Engineer: The target is an Hsp20/alpha crystallin family protein from a Planctomycetales bacterium.

Target sequence: MAERHSFFVPTRHPCAPDWQPPVDVYRCPRGWLVKVDLAGVRRDEIRVSCRQRQLVITGERRDCRVIDGQQAYSMEICYSQFERRIELPVEIEQLDIQVDYRDGMLLISLSQEGSS

Starting nanobody: QVQLVESGGGLVQPGGSLRLSCAASGFSISYYSMGWYRQAPGKQRELVARFFTSGSTKYADSVKGRFTISGDNAKNTVYLQMNSLKPEDTAVYYCNARDARGTTPIDGLRYWGQGTQVTVSS

Structure prediction before any mutation:
């Protein structure tokens, strides 16, 4: 006689393969301010690139969870590679760019030429 | 360590020419958008010329037709050829490098040189 089986299939990871950090964009008197929530990301894991009108923030958030003796019960935090693309209404390559990373918050200041 | 070293500044008469050099070490200029800025006494620093990784260039209106930015990847050096110099071109000229391709973490996003003085006077 065949046996019956019932399984709970774990829910899919909400952030595979890449996750997108939350972003706020502000228009400022001197240009633009972009705020990116990168809590838990190391400074040396963050890269920023600019092409045409597009600002791209990339990197990796590493999970320091030890697998031995640990079982997932509830998981909402995204790990591994992240990528966020932000398009502005101006050519970004022409702007002066400055960054600050503090308390897991990346601040990207974009200012017009002559304002630096 | 990363360094930008400007050279070629000096005193020149109106109508003269100078060629500024910016020797880079610790990174390849082929991955960076290289630029020249200037700051005259009592004024804000302004963009003079920028060489984009795409190969395109941009110039301030005040220098168009007189200044030319160029690069030599083999020497890892960027140049600013300045012709038909005017007294209003008198300033400290700074080399700037900006990581346009995200090849380094954010601390390597941009670098400045220490500047070279250009003085145009009779």
């Amino acid at each position: 006689m065949a046996e019956r089986h019932s399984f709970f299939v774990p829910t899919r990871h909400p952030c595979a393969p890449d996750w997108q950090p939350p972003v706020d964009v502000y228009r400022c008197p001197r240009g633009w301010l972009v705020k990116v929530d990168l809590a838990g990301v190391r400074r040396d894991e963050i890269r920023v690139s600019c092409r045409q009108r597009q600002l791209v923030i990339t990197g990796e958030r590493r999970d320091c969870r030890v697998i031995d003796g640990q079982q997932a019960y509830s998981m909402e935090i995204c790990y591994s590679q992240f990528e966020r693309r932000i398009e502005l209404p101006v050519e970004i390559e022409q702007l002066d760019i400055q960054v600050d990373y503090r308390d897991g918050m990346l601040l990207i200041s974009l200012s017009q030429e002559g304002s630096s | 360590q990363v360094q930008l070293v400007e050279s070629g500044g000096g005193l020149v008469q109106p109508g003269g020419s100078l060629r500024l050099s910016c020797a880079a070490s610790g990174f390849s200029i082929s991955y960076y958008s290289m630029g020249w800025y200037r700051q005259a006494p009592g004024k804000q620093r302004e963009l003079v010329a920028r060489f984009f990784t795409s190969g395109s260039t941009k110039y301030a209106d005040s220098v168009k037709g007189r200044f030319t930015i160029s690069g030599d990847n083999a020497k890892n050096t960027v140049y600013l050829q300045m012709n038909s110099l005017k007294p209003e071109d008198t300033a400290v000229y700074y080399c700037n490098a900006r990581d346009a391709r995200g090849t380094t973490p954010i601390d390597g996003l941009r670098y400045w040189g220490q500047g070279t003085q250009v003085t145009v006077s009779s």

Analyst: All structures and outcomes here are computed predictions, not experimental measurements.

Engineer: Numbering each chain sequentially, what does G102V in the binder's CDR3 do?

Analyst: Predicted binding is far weaker. The glycine only brushes target R47, V48 and S49, and with valine the binder cannot be placed reliably. A side chain that branches so close to the backbone may not suit the loop's shape here.

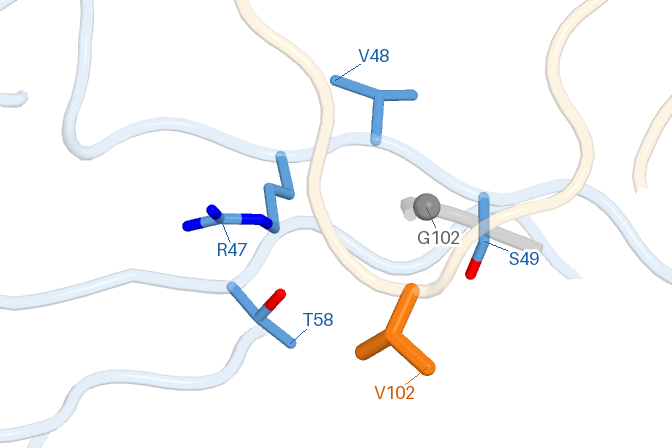
G102V overlaid on the earlier pose, with the old residue gray, the new one orange, and target R47, V48, S49 and T58 blue. Each close-up shows one of several predicted models, with close polar atoms joined by dashes; the text counts only contacts that most of the models share.

Engineer: What about R98K, also in CDR3?

Analyst: It ranks about the same, so the baseline stays. Arginine hydrogen-bonds to the backbone of target E93 and L95 and rests against I97. Lysine keeps only the L95 bond, and binder F52 loses contact with E93. Another long, positive side chain appears to be an adequate substitute.

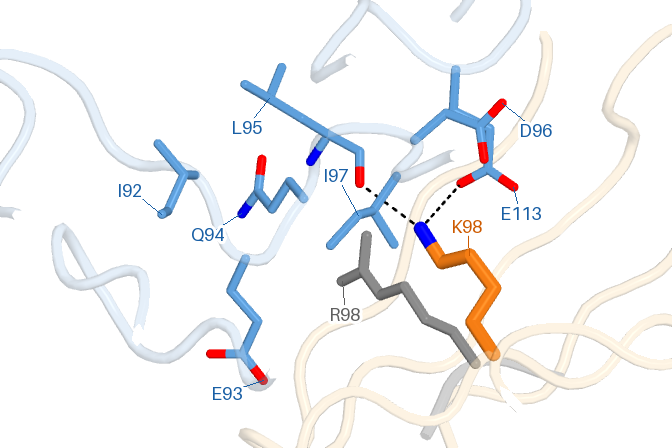
R98K beside target E93, L95, I97 and E113.

Engineer: And D107E, further along that loop?

Analyst: That swap is expected to hurt. Aspartate forms a salt bridge with R43, in a target helix, while the glutamate version has no dependable placement. The charge is unchanged, so side-chain length probably matters.

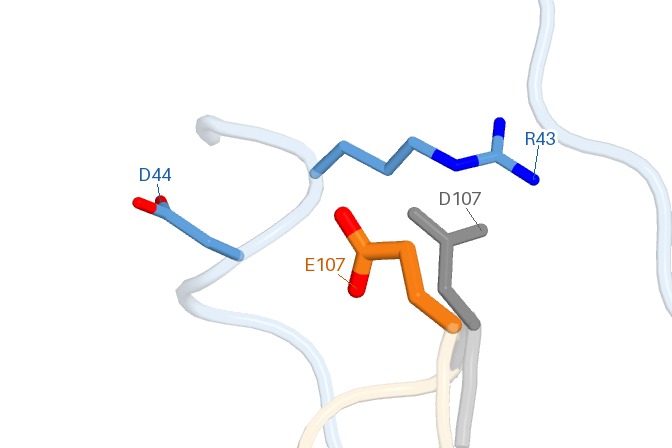
D107E with target R43 and D44.

Engineer: How do G102D and R110D fare together in CDR3?

Analyst: The candidate ranks far lower, and its position on the target is uncertain. In the baseline, binder R110 forms a salt bridge with target D96, bonds to the I97 backbone and lies against Q98. Aspartate could repel D96, but losing the binder's glycine may also contribute.

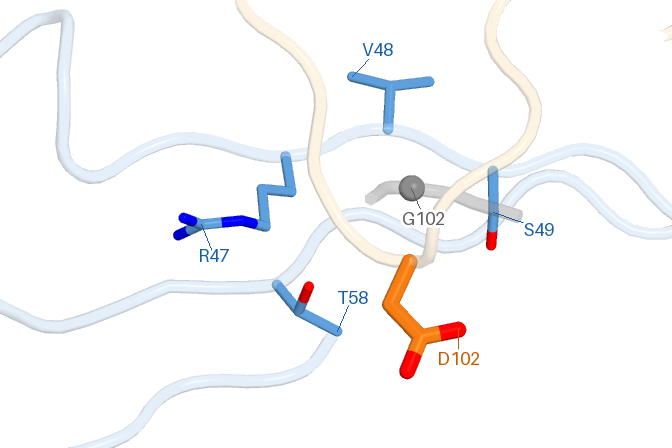
G102D overlaid on the earlier pose, near target R47, V48 and S49.

Engineer: Suppose G102F comes with P105T in the same loop.

Analyst: Predicted binding is essentially unchanged, and neither swap is kept. Phenylalanine only grazes target V48, S49 and C50, and threonine loosens the proline's contacts with target D44 and R47. Binder D107 also packs less against R43, but binder R98, I106 and L109 gain contacts with target D96, L106 and V48, respectively. These changes may offset each other. Glycine is evidently replaceable at 102, at least in this pairing.

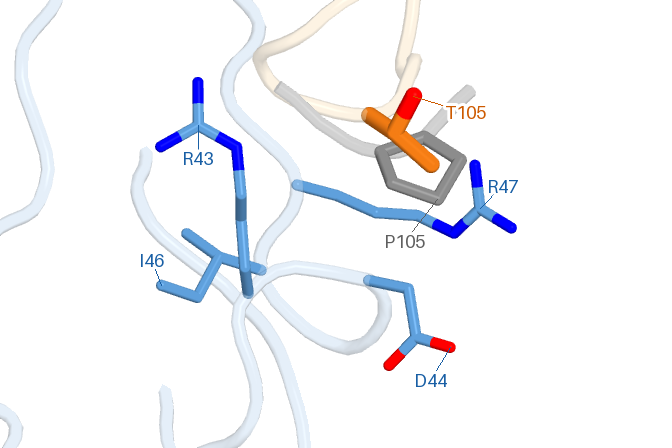
P105T with target R43, D44, I46 and R47.

Engineer: What happens with D107W?

Analyst: The nanobody is predicted to bind far more weakly, with no trustworthy bound arrangement. Tryptophan removes the charge that pairs with target R43 and adds a bulky ring. Together with the glutamate result, this suggests a preference for a short acid.

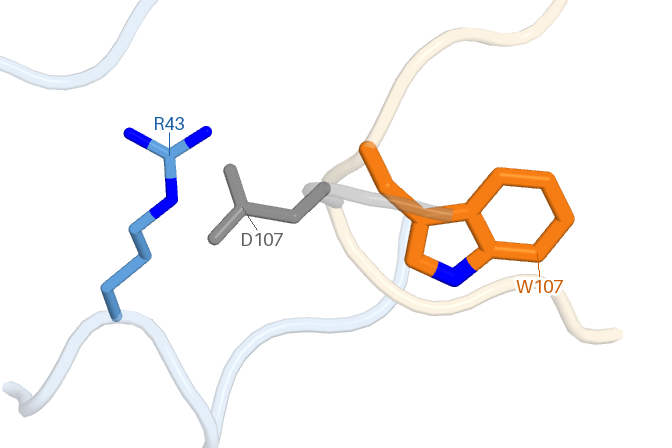
D107W next to target R43.

Engineer: How does R98S compare with the baseline?

Analyst: It ranks far lower, and how it would sit is unclear. Serine is probably too short to reach the backbone of target E93 and L95, or to replace the arginine's packing against I97.

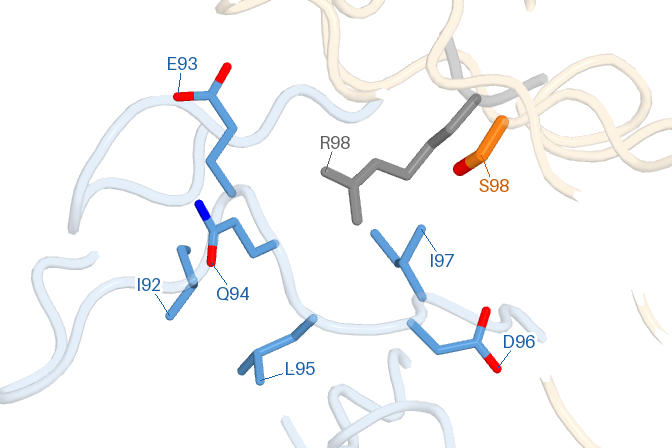
R98S alongside target I92 through I97.

Engineer: And R98N?

Analyst: Predicted binding is weaker. Asparagine loses the hydrogen bonds to target E93 and L95 and only skims I97. It can donate hydrogen bonds, but seems to lack the reach of arginine or lysine, and it has no positive charge.

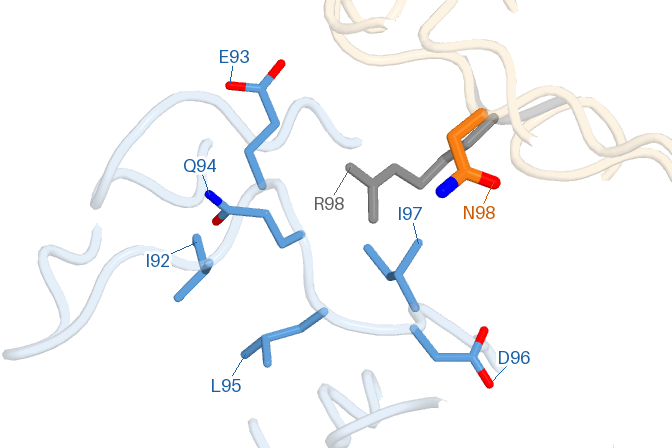
R98N with target E93, L95 and I97.

Engineer: What does A100D do in CDR3?

Analyst: It is expected to help, and this candidate becomes the baseline. Alanine makes a backbone-to-backbone hydrogen bond with C50, on a target strand. Aspartate preserves that bond and also settles against C50, which may account for the gain.

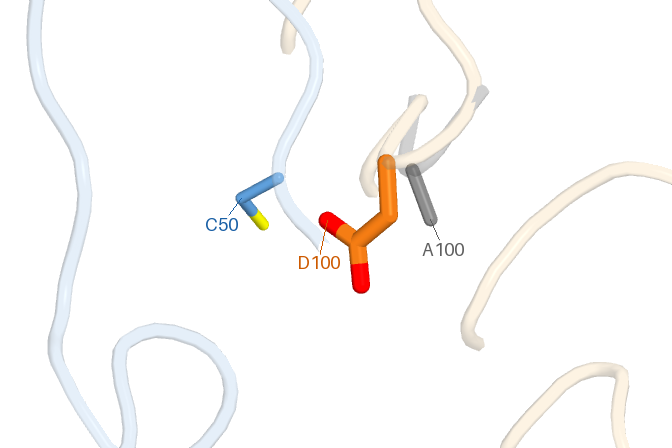
A100D beside target C50.

Engineer: From there, what about D100N with L109H, both in CDR3?

Analyst: The pair ranks lower. Asparagine keeps the bond to target C50 and adds one to the E93 backbone, but loses the C50 packing. Histidine retains leucine's contact with target V99 and bonds to the I97 backbone. Binder R50 gains a salt bridge to target E113, as does binder R98 to D96 and E113. However, R98 loses its E93 bond and I97 packing, and binder F52 leaves E93. Extra polar contacts don't guarantee a better prediction, and neither swap can be blamed alone.

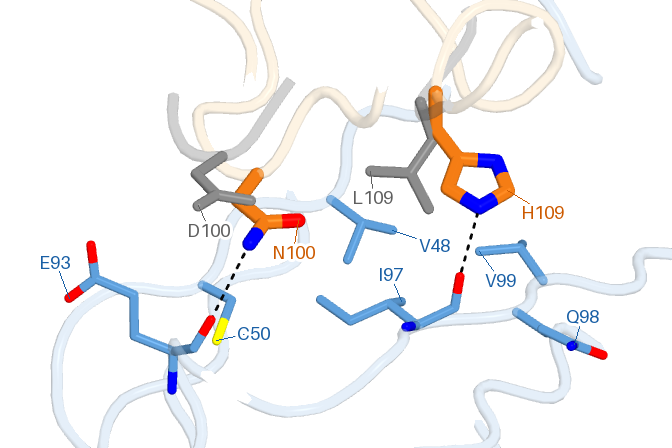
D100N and L109H with target C50, E93, I97 and V99.

Engineer: How does P105I turn out?

Analyst: Modelled binding is far weaker. Proline sits against target D44 and R47, whereas the isoleucine candidate finds no convincing placement. Since threonine is tolerated alongside G102F, isoleucine's greater bulk may be the difficulty, though that comparison is indirect.

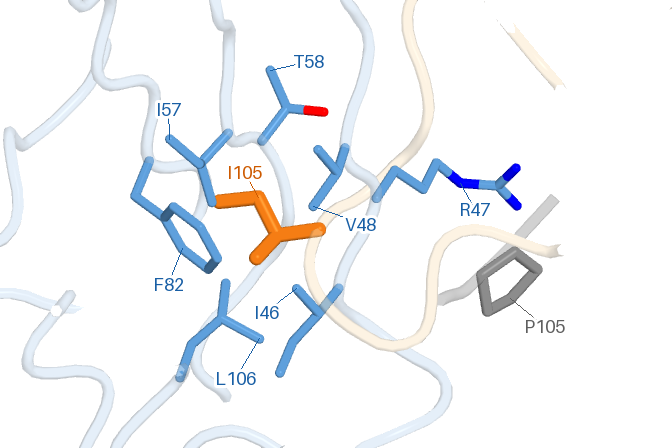
P105I overlaid on the earlier pose, near target I46, R47 and V48.

Engineer: What if R98I is combined with R110H?

Analyst: That combination is expected to hurt. Isoleucine still touches target I97, but its side chain cannot hydrogen-bond to E93 or L95. Histidine keeps the bond to the I97 backbone and loses the D96 salt bridge. In the binder's framework, Y37 trades target E113 for a bond to D96, and L47 also leaves E113. Losing either arginine could explain the drop.

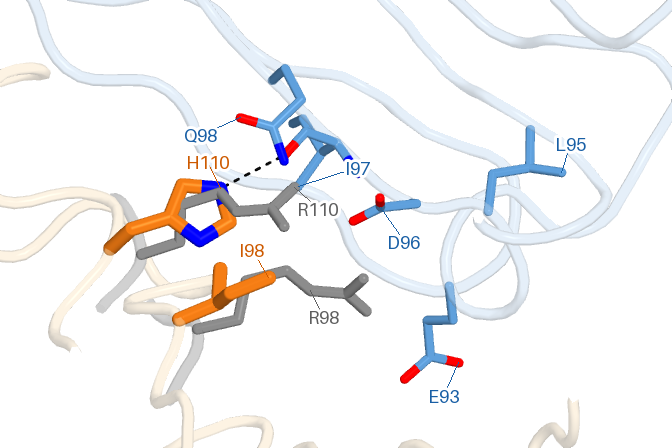
R98I and R110H with target E93, L95, D96 and I97.

Engineer: And T104P in CDR3?

Analyst: It ranks far lower. Threonine has only faint contact with target I46 and R47. With proline, a backbone hydrogen bond to target V48 appears, but binder D100 loses its bond and packing with C50, and binder P105 comes away from D44. Proline's rigid ring may reshape the loop at its neighbours' expense.

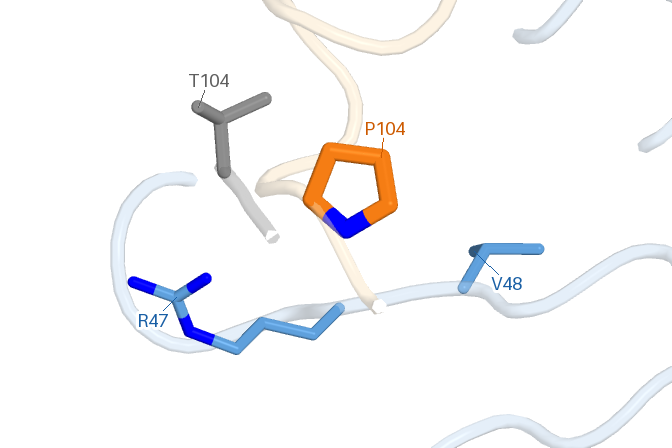
T104P beside target R47 and V48.

Engineer: What is the result of R98M with I106Y, also in CDR3?

Analyst: This candidate is predicted to bind far more weakly, and its placement is unresolved. Binder I106 normally pairs backbones with target I46 and nestles against I46 and Y101. Tyrosine may crowd that spot, while methionine cannot make the arginine's side-chain hydrogen bonds. Their effects cannot be separated.

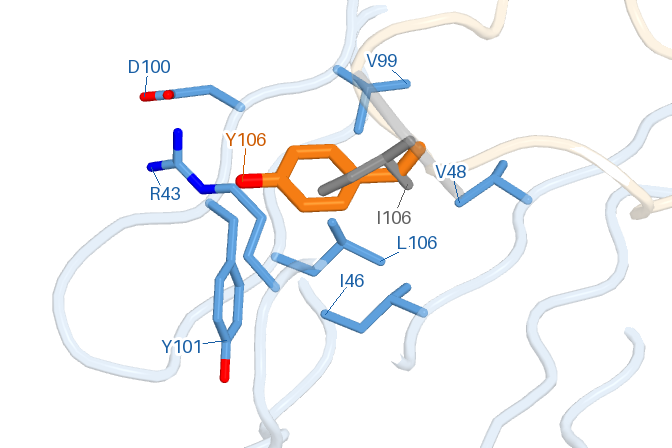
I106Y among target R43, I46, V99, Y101 and L106.

Engineer: How about D100E?

Analyst: Predicted binding is weaker. Glutamate still lies against target C50, but the backbone hydrogen bond is gone. The longer side chain may nudge the loop out of line with the target strand.

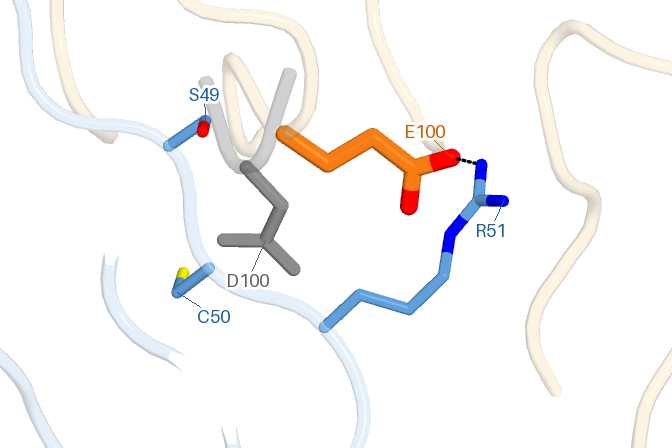
D100E with target S49, C50 and R51.

Engineer: What comes of D99F and D100A together in CDR3?

Analyst: The candidate is predicted to bind more tightly and becomes the baseline. The binder's old D99 brushes target V48, and F99 is only lightly in touch with V48 and C50. Binder position 100 leaves C50 and now rests against target E93. Binder R50 gains packing and a salt bridge with E113, and the backbone of binder T53 bonds to E93, while P105 loses target D44. Phenylalanine's own contacts don't explain the gain, so it may act by changing how the loop sits.

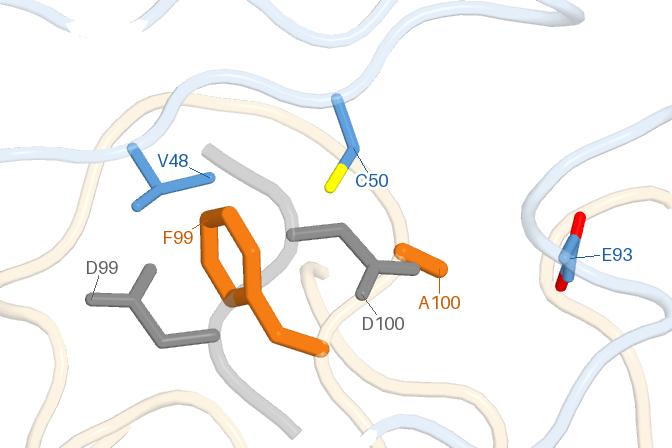
D99F and D100A with target V48, C50 and E93.

Engineer: On that baseline, what do R98F and L109P do?

Analyst: They are expected to hurt badly, leaving no reliable model of the complex. Binder R98 now has a salt bridge to target E113 as well as its backbone bonds, and phenylalanine can supply neither. Binder L109 covers the hydrophobic target residues V48, I97 and V99, where proline would probably reach less far and restrict the backbone. Either swap could be responsible.

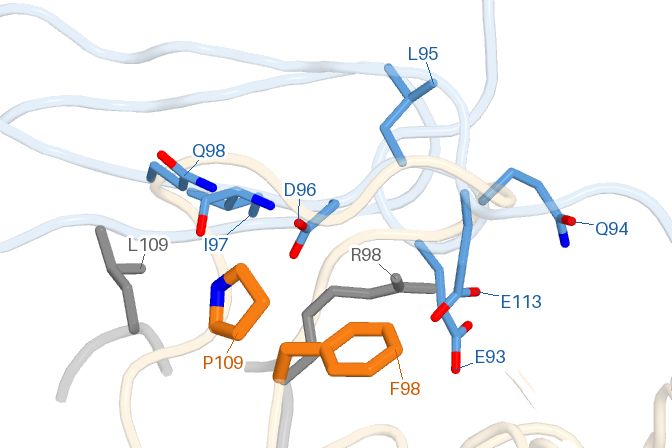
R98F and L109P overlaid on the earlier pose, near target E93, L95, I97 and E113.

Engineer: And S33I in CDR1 together with R98K?

Analyst: That ranks far lower, so the baseline stands. Isoleucine presses against target E93, which serine hardly reaches. Lysine keeps the bonds to E93 and L95 and the E113 salt bridge, but loses packing with L95 and D96. Binder A100 parts from E93, and binder L47 from E113. Lysine's earlier neutral result casts suspicion on S33I, but the baseline has changed, so the cause remains open.

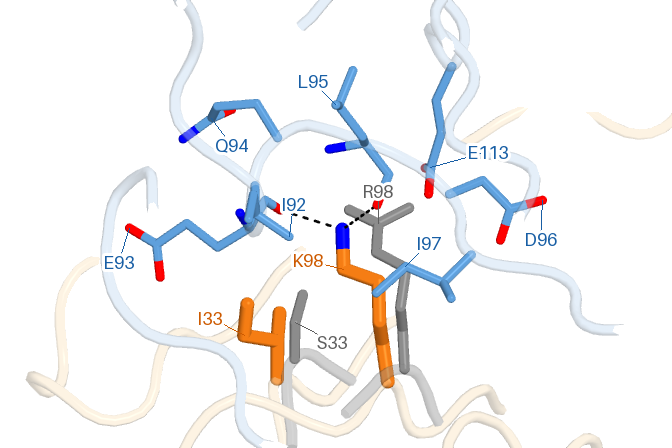
S33I and R98K with target E93, L95, D96 and E113.

Engineer: Which design is best overall?

Analyst: The candidate from D99F and D100A: QVQLVESGGGLVQPGGSLRLSCAASGFSISYYSMGWYRQAPGKQRELVARFFTSGSTKYADSVKGRFTISGDNAKNTVYLQMNSLKPEDTAVYYCNARFARGTTPIDGLRYWGQGTQVTVSS

Position 100 is back to its original alanine, so D99F is the only difference from the start. With that single swap, predicted binding is far stronger than at the outset, although confidence in the modelled interface is moderate.

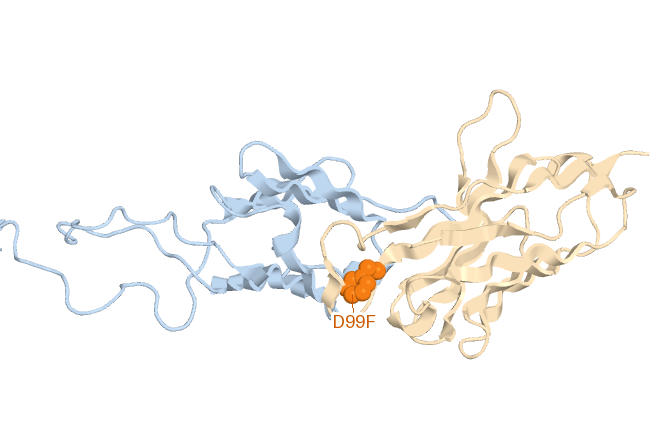
The final complex, with the target pale blue, the binder pale orange and the D99F side chain as orange spheres.

Engineer: What does this target want from a binder?

Analyst: The predictions favor a CDR3 that runs along a target strand, with the backbones of binder G102, T104 and I106 bonding to target C50, V48 and I46, respectively. Aliphatic side chains cover the nearby hydrophobic surface, with binder I106 against target I46 and L106, and binder L109 against V48, I97 and V99.

They also favor a long, positive donor at binder 98 for the target's E93 and L95 backbone and for E113, a short acid at 107 for target R43, and arginine at 110 for target D96. Beyond CDR3, binder Y37, L47 and R50 gather around E113, while F52 and T53 meet E93. Phenylalanine is preferred to aspartate at binder 99, with alanine at 100, apparently for an indirect effect on the loop.

The predictions argue against short side chains at binder 98, larger ones at 107, valine at 102, proline at 104 and isoleucine at 105. The case for keeping S33, I106, L109 and R110 is less certain, because each changes only alongside another swap.